The starting design is a 66-residue minibinder directed against an AB hydrolase-1 domain-containing protein. All structures and binding effects described here are computed, and none has been tested by experiment.

Target sequence: MTRTSEVHGSTGTHIILVPGFWLGAWAWAAVESGLTRQGHRVTAVTLPGLDSTVSDRAGVRLDDHIAAITEAVANTPSSERVVVVAHSGAGPVAYAASDRVPDRLARIVYVDSGPLQSGTALRDDLDPADVEIPLPSWSELEAEGSSLDGLDDDMLETFRDRAVPMPAGPARDTVELADSRRLDVPTTVICTSFPSEVIQQMAAAGHPMAAELAQIAKVDYVDLPTGHWPMWSRPADLATAIDAAARD

Starting binder sequence: MSPEERRRREARELIIKIIFARMARGMGVKGAFTAEEFRELIEELHRRYPDEEIESVLQEWYDKFR

Here is the predicted structure of the unmutated complex.
């Protein structure tokens, strides 16, 4: 029996979920389940150096992280739309991937995250000898701006137990962008730990950290109030927001 | 724009900068706003505006964010 999408010439959507610092594919499990029920093909990635506590992180570079995303995109049949969803520190990495394969991406979705301009690094304060960035204490995370709102004790225990140190290279390396067609990739910004008005006003004021976002041709903002890790604190609502963005 | 409207706008702009700095730090971009710079922004806010005025502007956003 011919499927409806084949009869109408429509195709499926492949959603690639990219976690931020300290996390792997496991962090997306609830969201992945929800998106699969919505009929999407879903791949949650674990970036190089983040698969176990014993991984060799010393040689991991930003280019390895970007390549992991572009490889997932390249492995998607040309008949499928590709949507990249990037949380937190993965945002600049996904943006750099869009610079390499702008024609393949139907949309980028940032989850409490955003793009960085060329020549910028996530961490410009790391010692050149640093190999990794360990997960800080909860009080240190909140002091640094990462809200733990909506995370109960079981979620925090799992976070501490399963997190691995972030490789320093991908955070230290600068983003290098060469193809302005990245600016034509439709973009959704899901704001959870802060109101989307904050980003929009800083972009209007010309702040350097919002400069790339200000140049993107089509940006949609979604407010989903919770802490910095909505894949755990509001997983069903996040899946719904990602599903809506993927259909747009 | 009245002087009161300008004053409220300026308070809002400073509060937005503080929230943005917190967001950038939380995303991992720590060089743009150091802990000392963040503290200085908060000190400036409280030096320039009474607590009631700050709370009023914050409440406006908090209600919107809910």
């Amino acid at each position: 029996m011919t499927r409806t999408s084949e009869v109408h010439g429509s195709t499926g959507t492949h959603i690639i979920l990219v976690p931020g610092f300290w996390l792997g594919a496991w962090a997306w499990a609830a969201v992945e389940s929800g998106l699969t029920r919505q009929g999407h093909r879903v791949t949650a990635v674990t970036l190089p150096g983040l698969d176990s506590t014993v991984s060799d992180r010393a040689g991991v570079r930003l280019d390895d992280h970007i390549a992991a995303i572009t490889e997932a995109v390249a492995n998607t049949p040309s008949s499928e739309r590709v949507v990249v969803v990037a949380h937190s520190g993965a945002g600049p990495v996904a943006y750099a991937a869009s610079d390499r394969v702008p024609d393949r991406l139907a949309r980028i979705v940032y989850v409490d995250s955003g793009p960085l301009q060329s020549g910028t690094a996530l961490r410009d304060d790391l010692d050149p000898a640093d190999v990794e960035i360990p997960l800080p204490s909860w009080s240190e995370l909140e002091a640094e701006g990462s809200s733990l709102d909506g995370l109960d004790d079981d979620m925090l225990e799992t976070f501490r137990d399963r997190a691995v140190p972030m490789p320093a290279g991908p955070a230290r390396d600068t983003v290098e962008l060469a193809d302005s067609r990245r600016l034509d990739v439709p973009t959704t910004v899901i704001c959870t730990s802060f109101p989307s008005e904050v980003i929009q006003q800083m972009a209007a004021a010309g702040h350097p950290m919002a400069a790339e976002l200000a140049q993107i041709a089509k940006v949609d903002y979604v407010d989903l109030p919770t802490g910095h890790w909505p894949m755990w604190s509001r997983p069903a609502d996040l899946a719904t927001a990602i599903d809506a963005a993927a259909r747009d | 724009m009245s002087p009161e409207e300008r004053r409220r706008r300026e308070a809002r702009e400073l509060i937005i900068k503080i929230i943005f700095a917190r967001m950038a730090r939380g995303m991992g971009v720590k060089g743009a706003f150091t802990a000392e710079e963040f503290r200085e922004l908060i000190e400036e806010l409280h030096r320039r505006y009474p607590d009631e005025e700050i709370e009023s502007v914050l409440q406006e956003w908090y209600d919107k964010f809910r």

Helix 1 of the binder supplies most of the interface. Its I16, I19, F20 and M23 cover a largely hydrophobic target surface that includes F194, V198, I199 and M202, while the backbone of binder G26 hydrogen-bonds to target E144 and S146. The following loop reaches target L116 and L122, and binder F65, near the C-terminus, rests against target F194, P195 and P225. Each step is compared with the template, the best design up to that point.

## Step 1: F20→E

Replacing F20 in helix 1 with glutamate is predicted to be tolerated, and the template stays. The ring contacts target V198, M202, H207 and M209, whereas glutamate retains only M202. The binder shifts, bringing its M23 against target M202 and M209, which may offset the loss.

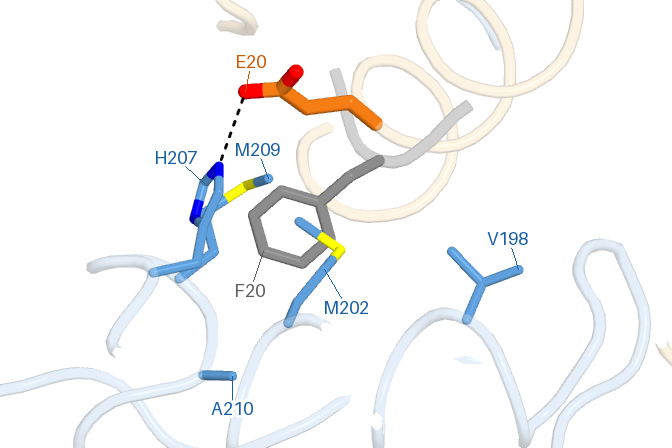
F20→E beside target V198, M202, H207 and M209, with the old side chain gray, the new one orange and target residues blue. Throughout, dashed lines are the polar contacts of just the one model drawn; a bond that most other predictions lack is treated as absent in the text.

## Step 2: I19→R

I19→R in helix 1 ranks worse and is dropped. Isoleucine lies against target V198, a hydrophobic neighbor that probably suits a charged side chain poorly. The variant cannot be placed reliably, so its contacts are unknown.

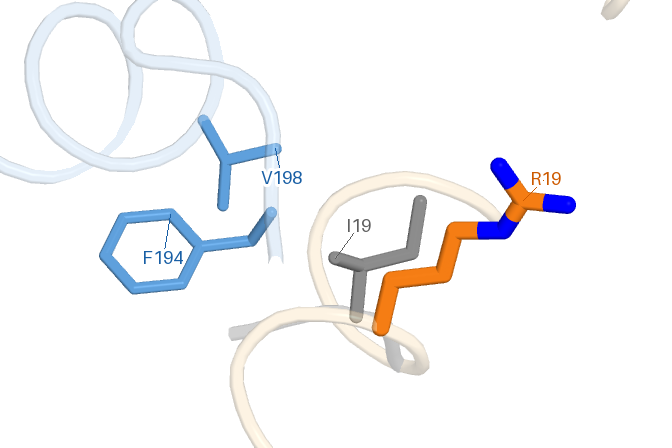
I19→R, overlaid on the template pose, near target F194 and V198.

## Step 3: I19→V

With I19→V, the ranking is essentially unchanged, and isoleucine is retained. Valine still meets target V198, suggesting that a smaller branched hydrophobic residue can do the same job.

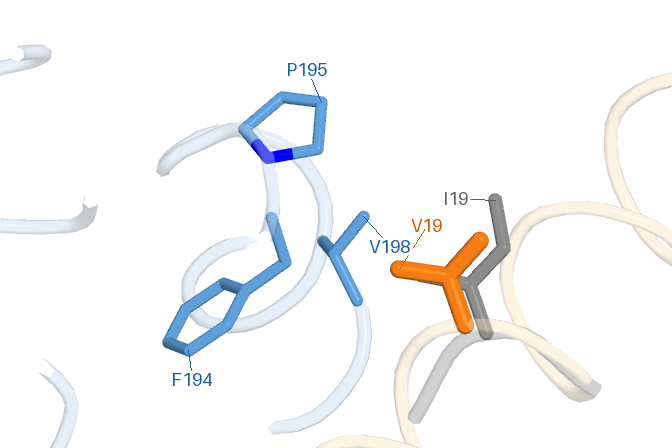
I19→V beside target F194, P195 and V198.

## Step 4: M23→F

M23→F in helix 1 gives a far better predicted binder, which becomes the template. Phenylalanine keeps methionine's contacts with target F194 and I199 and also reaches D112 and S113. The broad, rigid ring probably fills this space more completely than a flexible chain.

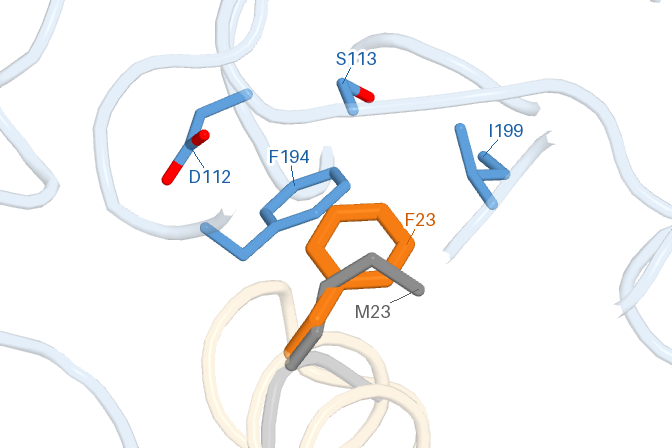
M23→F among target D112, S113, F194 and I199.

## Step 5: V29→Y and A32→S

Together, V29→Y and A32→S in the loop after helix 1 underperform in silico and are discarded. Tyrosine keeps valine's contacts with target L116, L122 and M209 and adds A121, but serine loses alanine's contact with M209. A hydrogen bond from binder G26 to target H228 also disappears. Either replacement could be responsible.

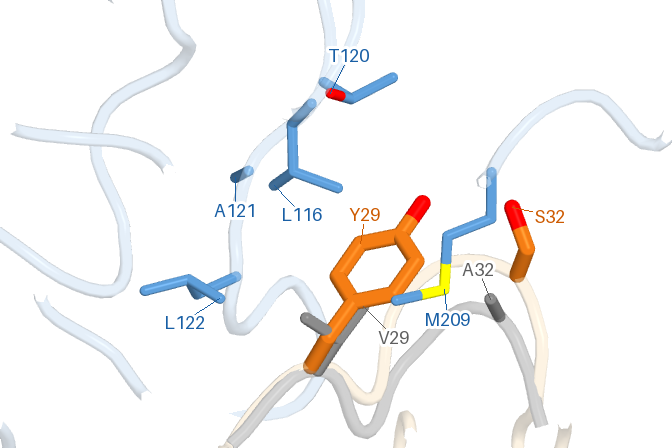
V29→Y and A32→S near target L116, A121, L122 and M209.

## Step 6: K17→L

K17→L in helix 1 is predicted to improve binding and enters the template. Lysine only grazes target M202, and leucine sits just as lightly against M202 and H207. An uncharged residue may suit the edge of this hydrophobic patch, but such faint contacts do not explain the gain.

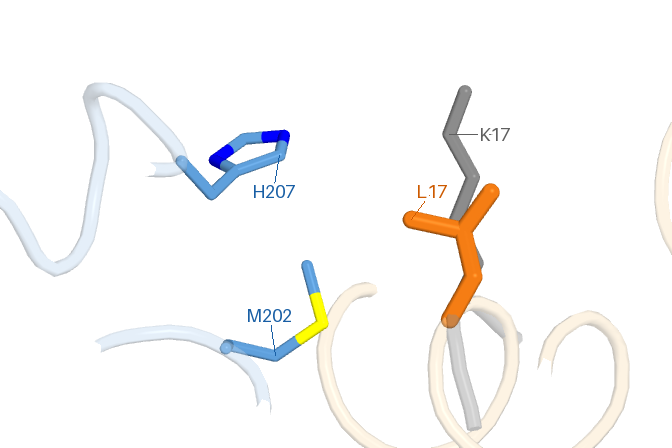
K17→L near target M202 and H207.

## Step 7: A24→I and W61→M

The combination of A24→I in helix 1 and W61→M in helix 3 ranks far better, and both are carried forward. Isoleucine packs against target M209, which alanine scarcely reaches in the template. Methionine, like tryptophan, only brushes the target around P195 and E197.

Elsewhere, binder I19, F20 and V29 gain contacts with target F194, A210 and L122, respectively, while binder K64 loses its salt bridge to target E197. Closer hydrophobic packing is a plausible cause, though neither replacement can be credited alone.

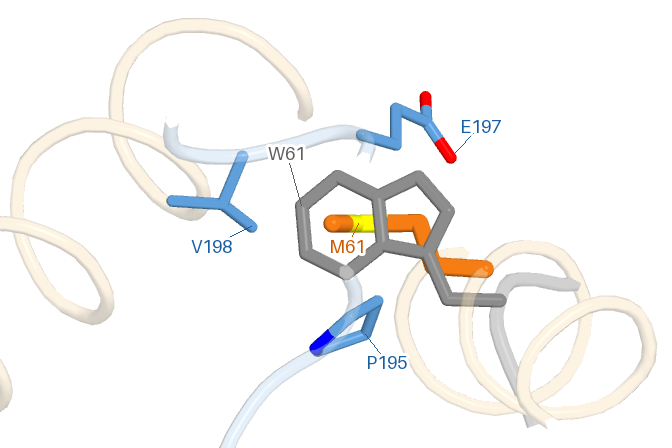
W61→M near target P195, E197 and V198.

## Step 8: F20→A

F20→A is predicted to be severely damaging and is not kept. In this template the ring spans target V198, I199, M202, H207, M209 and A210, while alanine reaches only M202. The contrast with the tolerated glutamate in step 1 suggests that the ring matters more in this template, perhaps because the earlier compensating shift involved binder M23, since replaced.

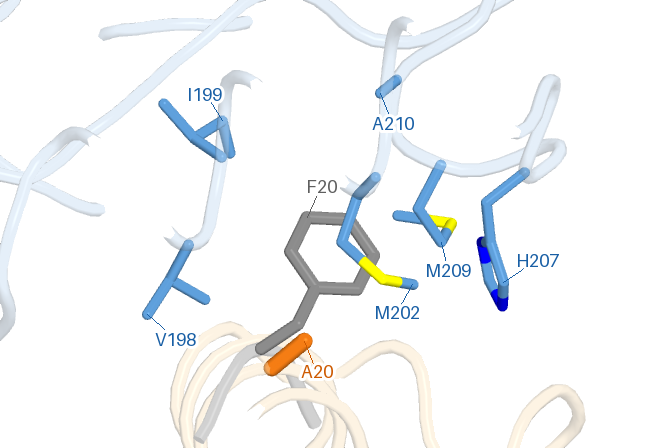
F20→A with target V198, I199, M202, H207, M209 and A210.

## Step 9: F38→V

F38→V in helix 2 is neutral in silico, leaving the template as it is. Neither side chain makes a lasting contact with the target. Binder R22 gains hydrogen bonds to the backbone of target E142 and A143, without evident benefit.

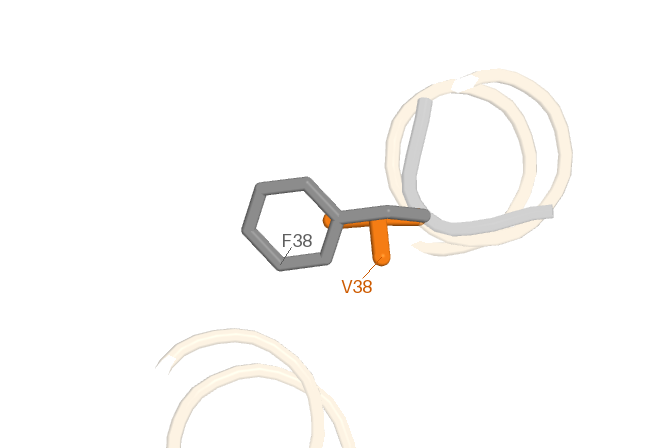
F38→V, with no target residue close enough to be drawn.

## Step 10: F23→V and F65→E

Pairing F23→V with F65→E yields a far poorer predicted binder, and both are rejected. Valine keeps target F194 but loses D112, S113 and I199. Binder F65 lies across target C191 to P195 and D223 to P225, where glutamate finds no stable partner. Lost aromatic packing probably explains the decline, although each site's share is unresolved.

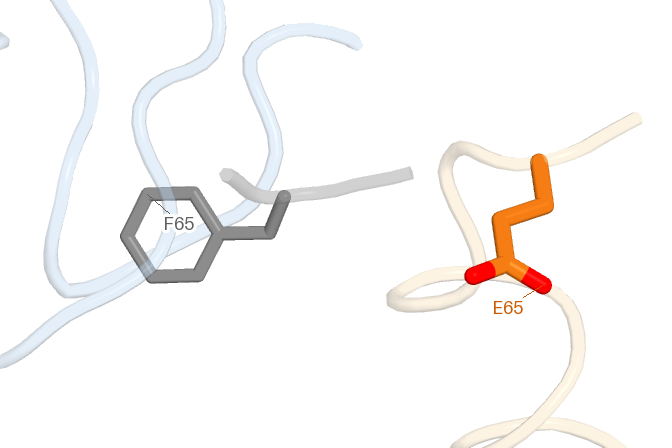
F65→E, with the template binder overlaid on the new pose and no target residue near enough to be drawn.

## Step 11: F23→W

F23→W is predicted to impair binding, so phenylalanine stays. Both rings contact target D112, S113, F194 and I199, but with tryptophan, binder M27 loses its contact with target P92. The larger ring may disturb neighboring packing without reaching any new partner.

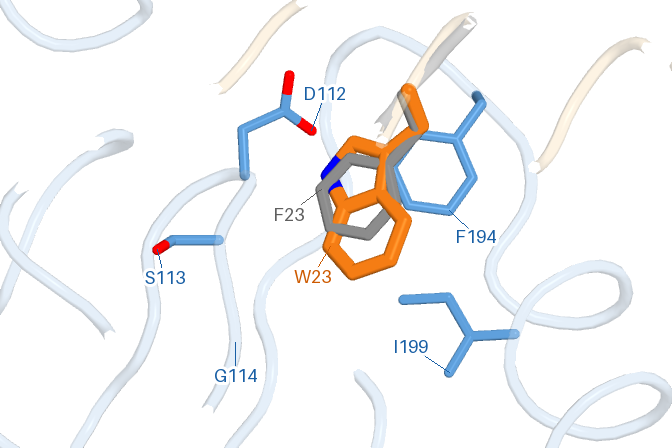
F23→W among target D112, S113, G114, F194 and I199.

## Step 12: G31→E

The loop replacement G31→E ranks worse and is set aside. Glycine only skims target L122 and D124, whereas glutamate presses against D124, bringing like charges together. Binder V29 gains a backbone hydrogen bond to target L122, but binder G26 and M27 lose theirs to target H228 and G89. Charge repulsion and an altered loop shape may both contribute.

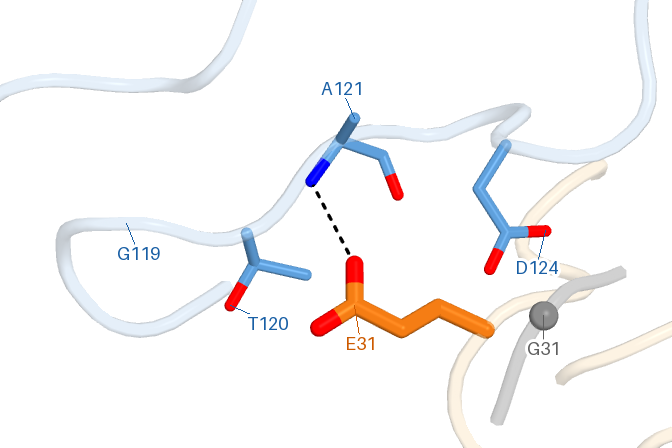
G31→E near target G119, T120, A121 and D124.

## Step 13: G26→A

G26→A in helix 1 ranks about level with the template and is not adopted. The glycine backbone hydrogen-bonds to target E144, S146 and H228. Alanine keeps only the bond to H228 but packs against S146 and H228, apparently an even trade.

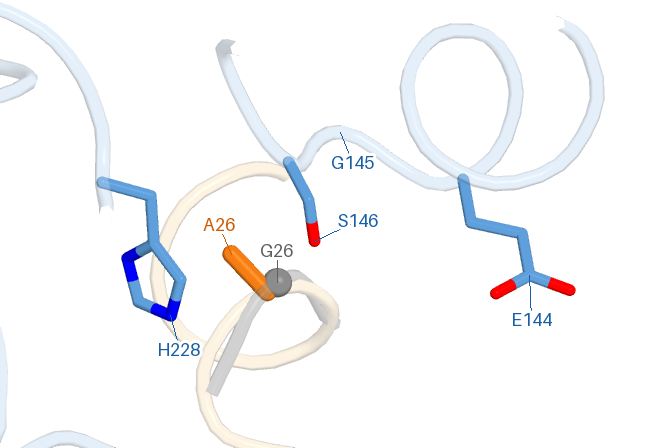
G26→A beside target E144, G145, S146 and H228.

## Step 14: F20→N and F23→Y

The variant carrying F20→N and F23→Y underperforms by a wide margin in silico and is dropped. Of the target patch covered by binder F20, the small, polar asparagine retains only M202. Tyrosine keeps target F194 and I199 but exchanges D112 and S113 for G114 and M202, and the binder shifts. Reduced packing at position 20, the added hydroxyl at 23, or both may account for the result.

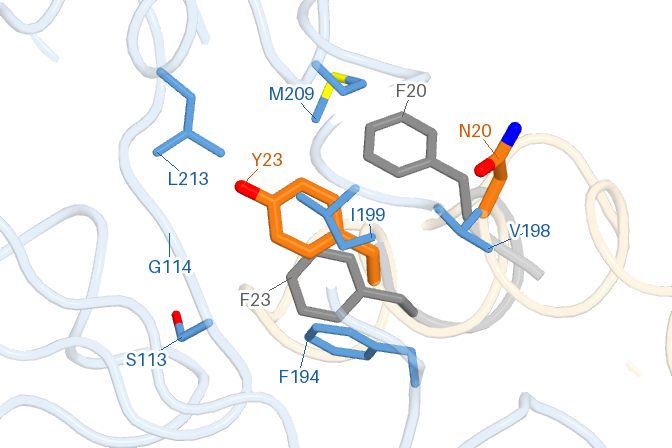
F20→N and F23→Y with target S113, G114, F194, V198, I199 and M209.

## Step 15: F20→L and G31→Y

Combined, F20→L and G31→Y are predicted to impair binding greatly, and the template is retained. Leucine replaces a ring with broad contacts around target M202, while tyrosine puts bulk into the loop near target D124. No dependable pose emerges, so contacts cannot show which replacement matters more.

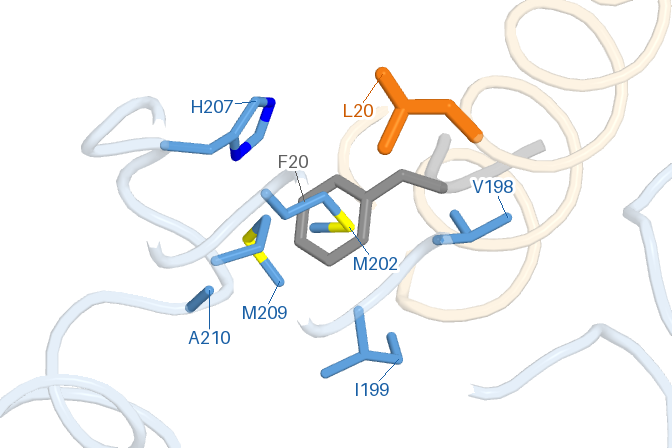
F20→L with target V198, I199, M202, H207, M209 and A210.

## Step 16: K30→Q

K30→Q in the loop is predicted to be tolerated, though lysine stays in the template. Glutamine preserves the backbone hydrogen bond to target L122 and the packing against R123. A hydrogen bond to target E144 takes the place of the salt bridge, suggesting that the positive charge is dispensable.

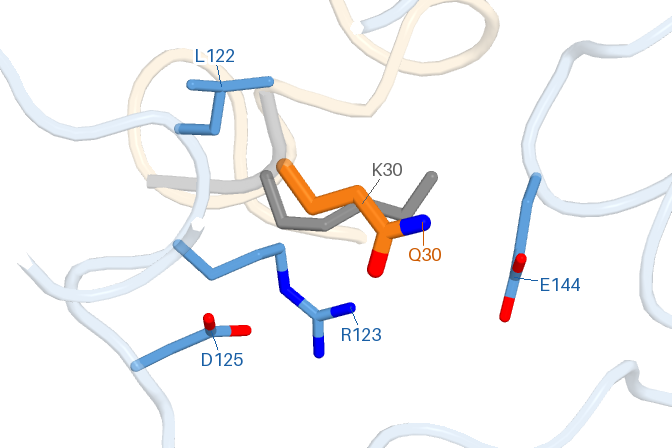
K30→Q near target L122, R123, D125 and E144.

## Step 17: R22→F

R22→F in helix 1 makes a poorer predicted binder and is not kept. Both side chains lie against target G145, and binder K30 loses its packing against target E144. That loss also occurs in neutral steps, so the contacts leave the result unexplained. Arginine may simply suit this acidic stretch of the target better.

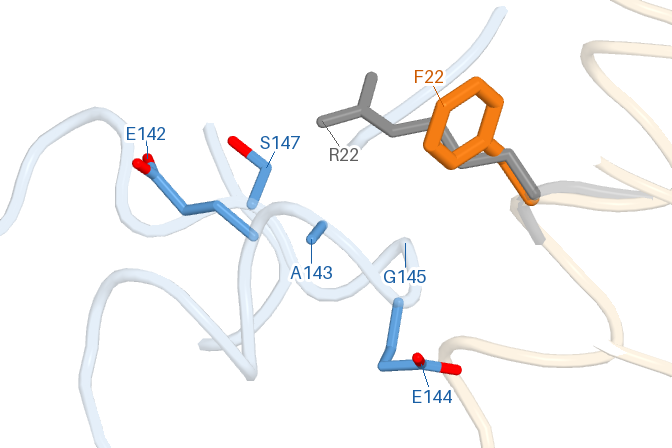
R22→F beside target E142, A143, E144, G145 and S147.

## The best design

The best design overall is the template from step 7, carrying K17→L, M23→F, A24→I and W61→M. It ranks far better than the starting design, and its interface is predicted with confidence.

Final binder sequence: MSPEERRRREARELIILIIFARFIRGMGVKGAFTAEEFRELIEELHRRYPDEEIESVLQEMYDKFR

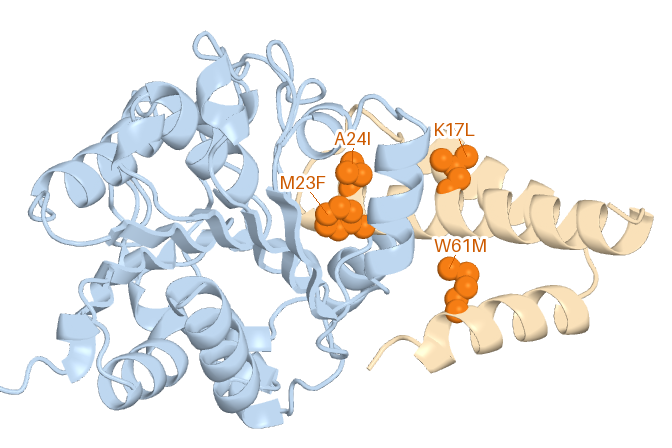
The final complex, with the target pale blue, the binder pale orange and the side chains that differ from the start shown as orange spheres.

For this target, the predictions favor an interface carried by phenylalanines at binder positions 20, 23 and 65. F20 covers the target patch around M202 and M209, F23 fits between target S113 and F194, and F65 lies across target P195 and P225. Position 23 appears selective, since phenylalanine outranks both methionine and tryptophan. The case for F65 rests on its contacts and a paired replacement.

Around this core, the predictions favor aliphatic binder residues: leucine at 17, isoleucine or valine at 19, and isoleucine at 24 together with methionine at 61. At the polar edge, they accept glycine or alanine at 26 and lysine or glutamine at 30. They disfavor arginine at 19, phenylalanine in place of R22, an acidic residue at 31 beside target D124, the pairing of Y29 with S32, and removal of the core rings from the final interface.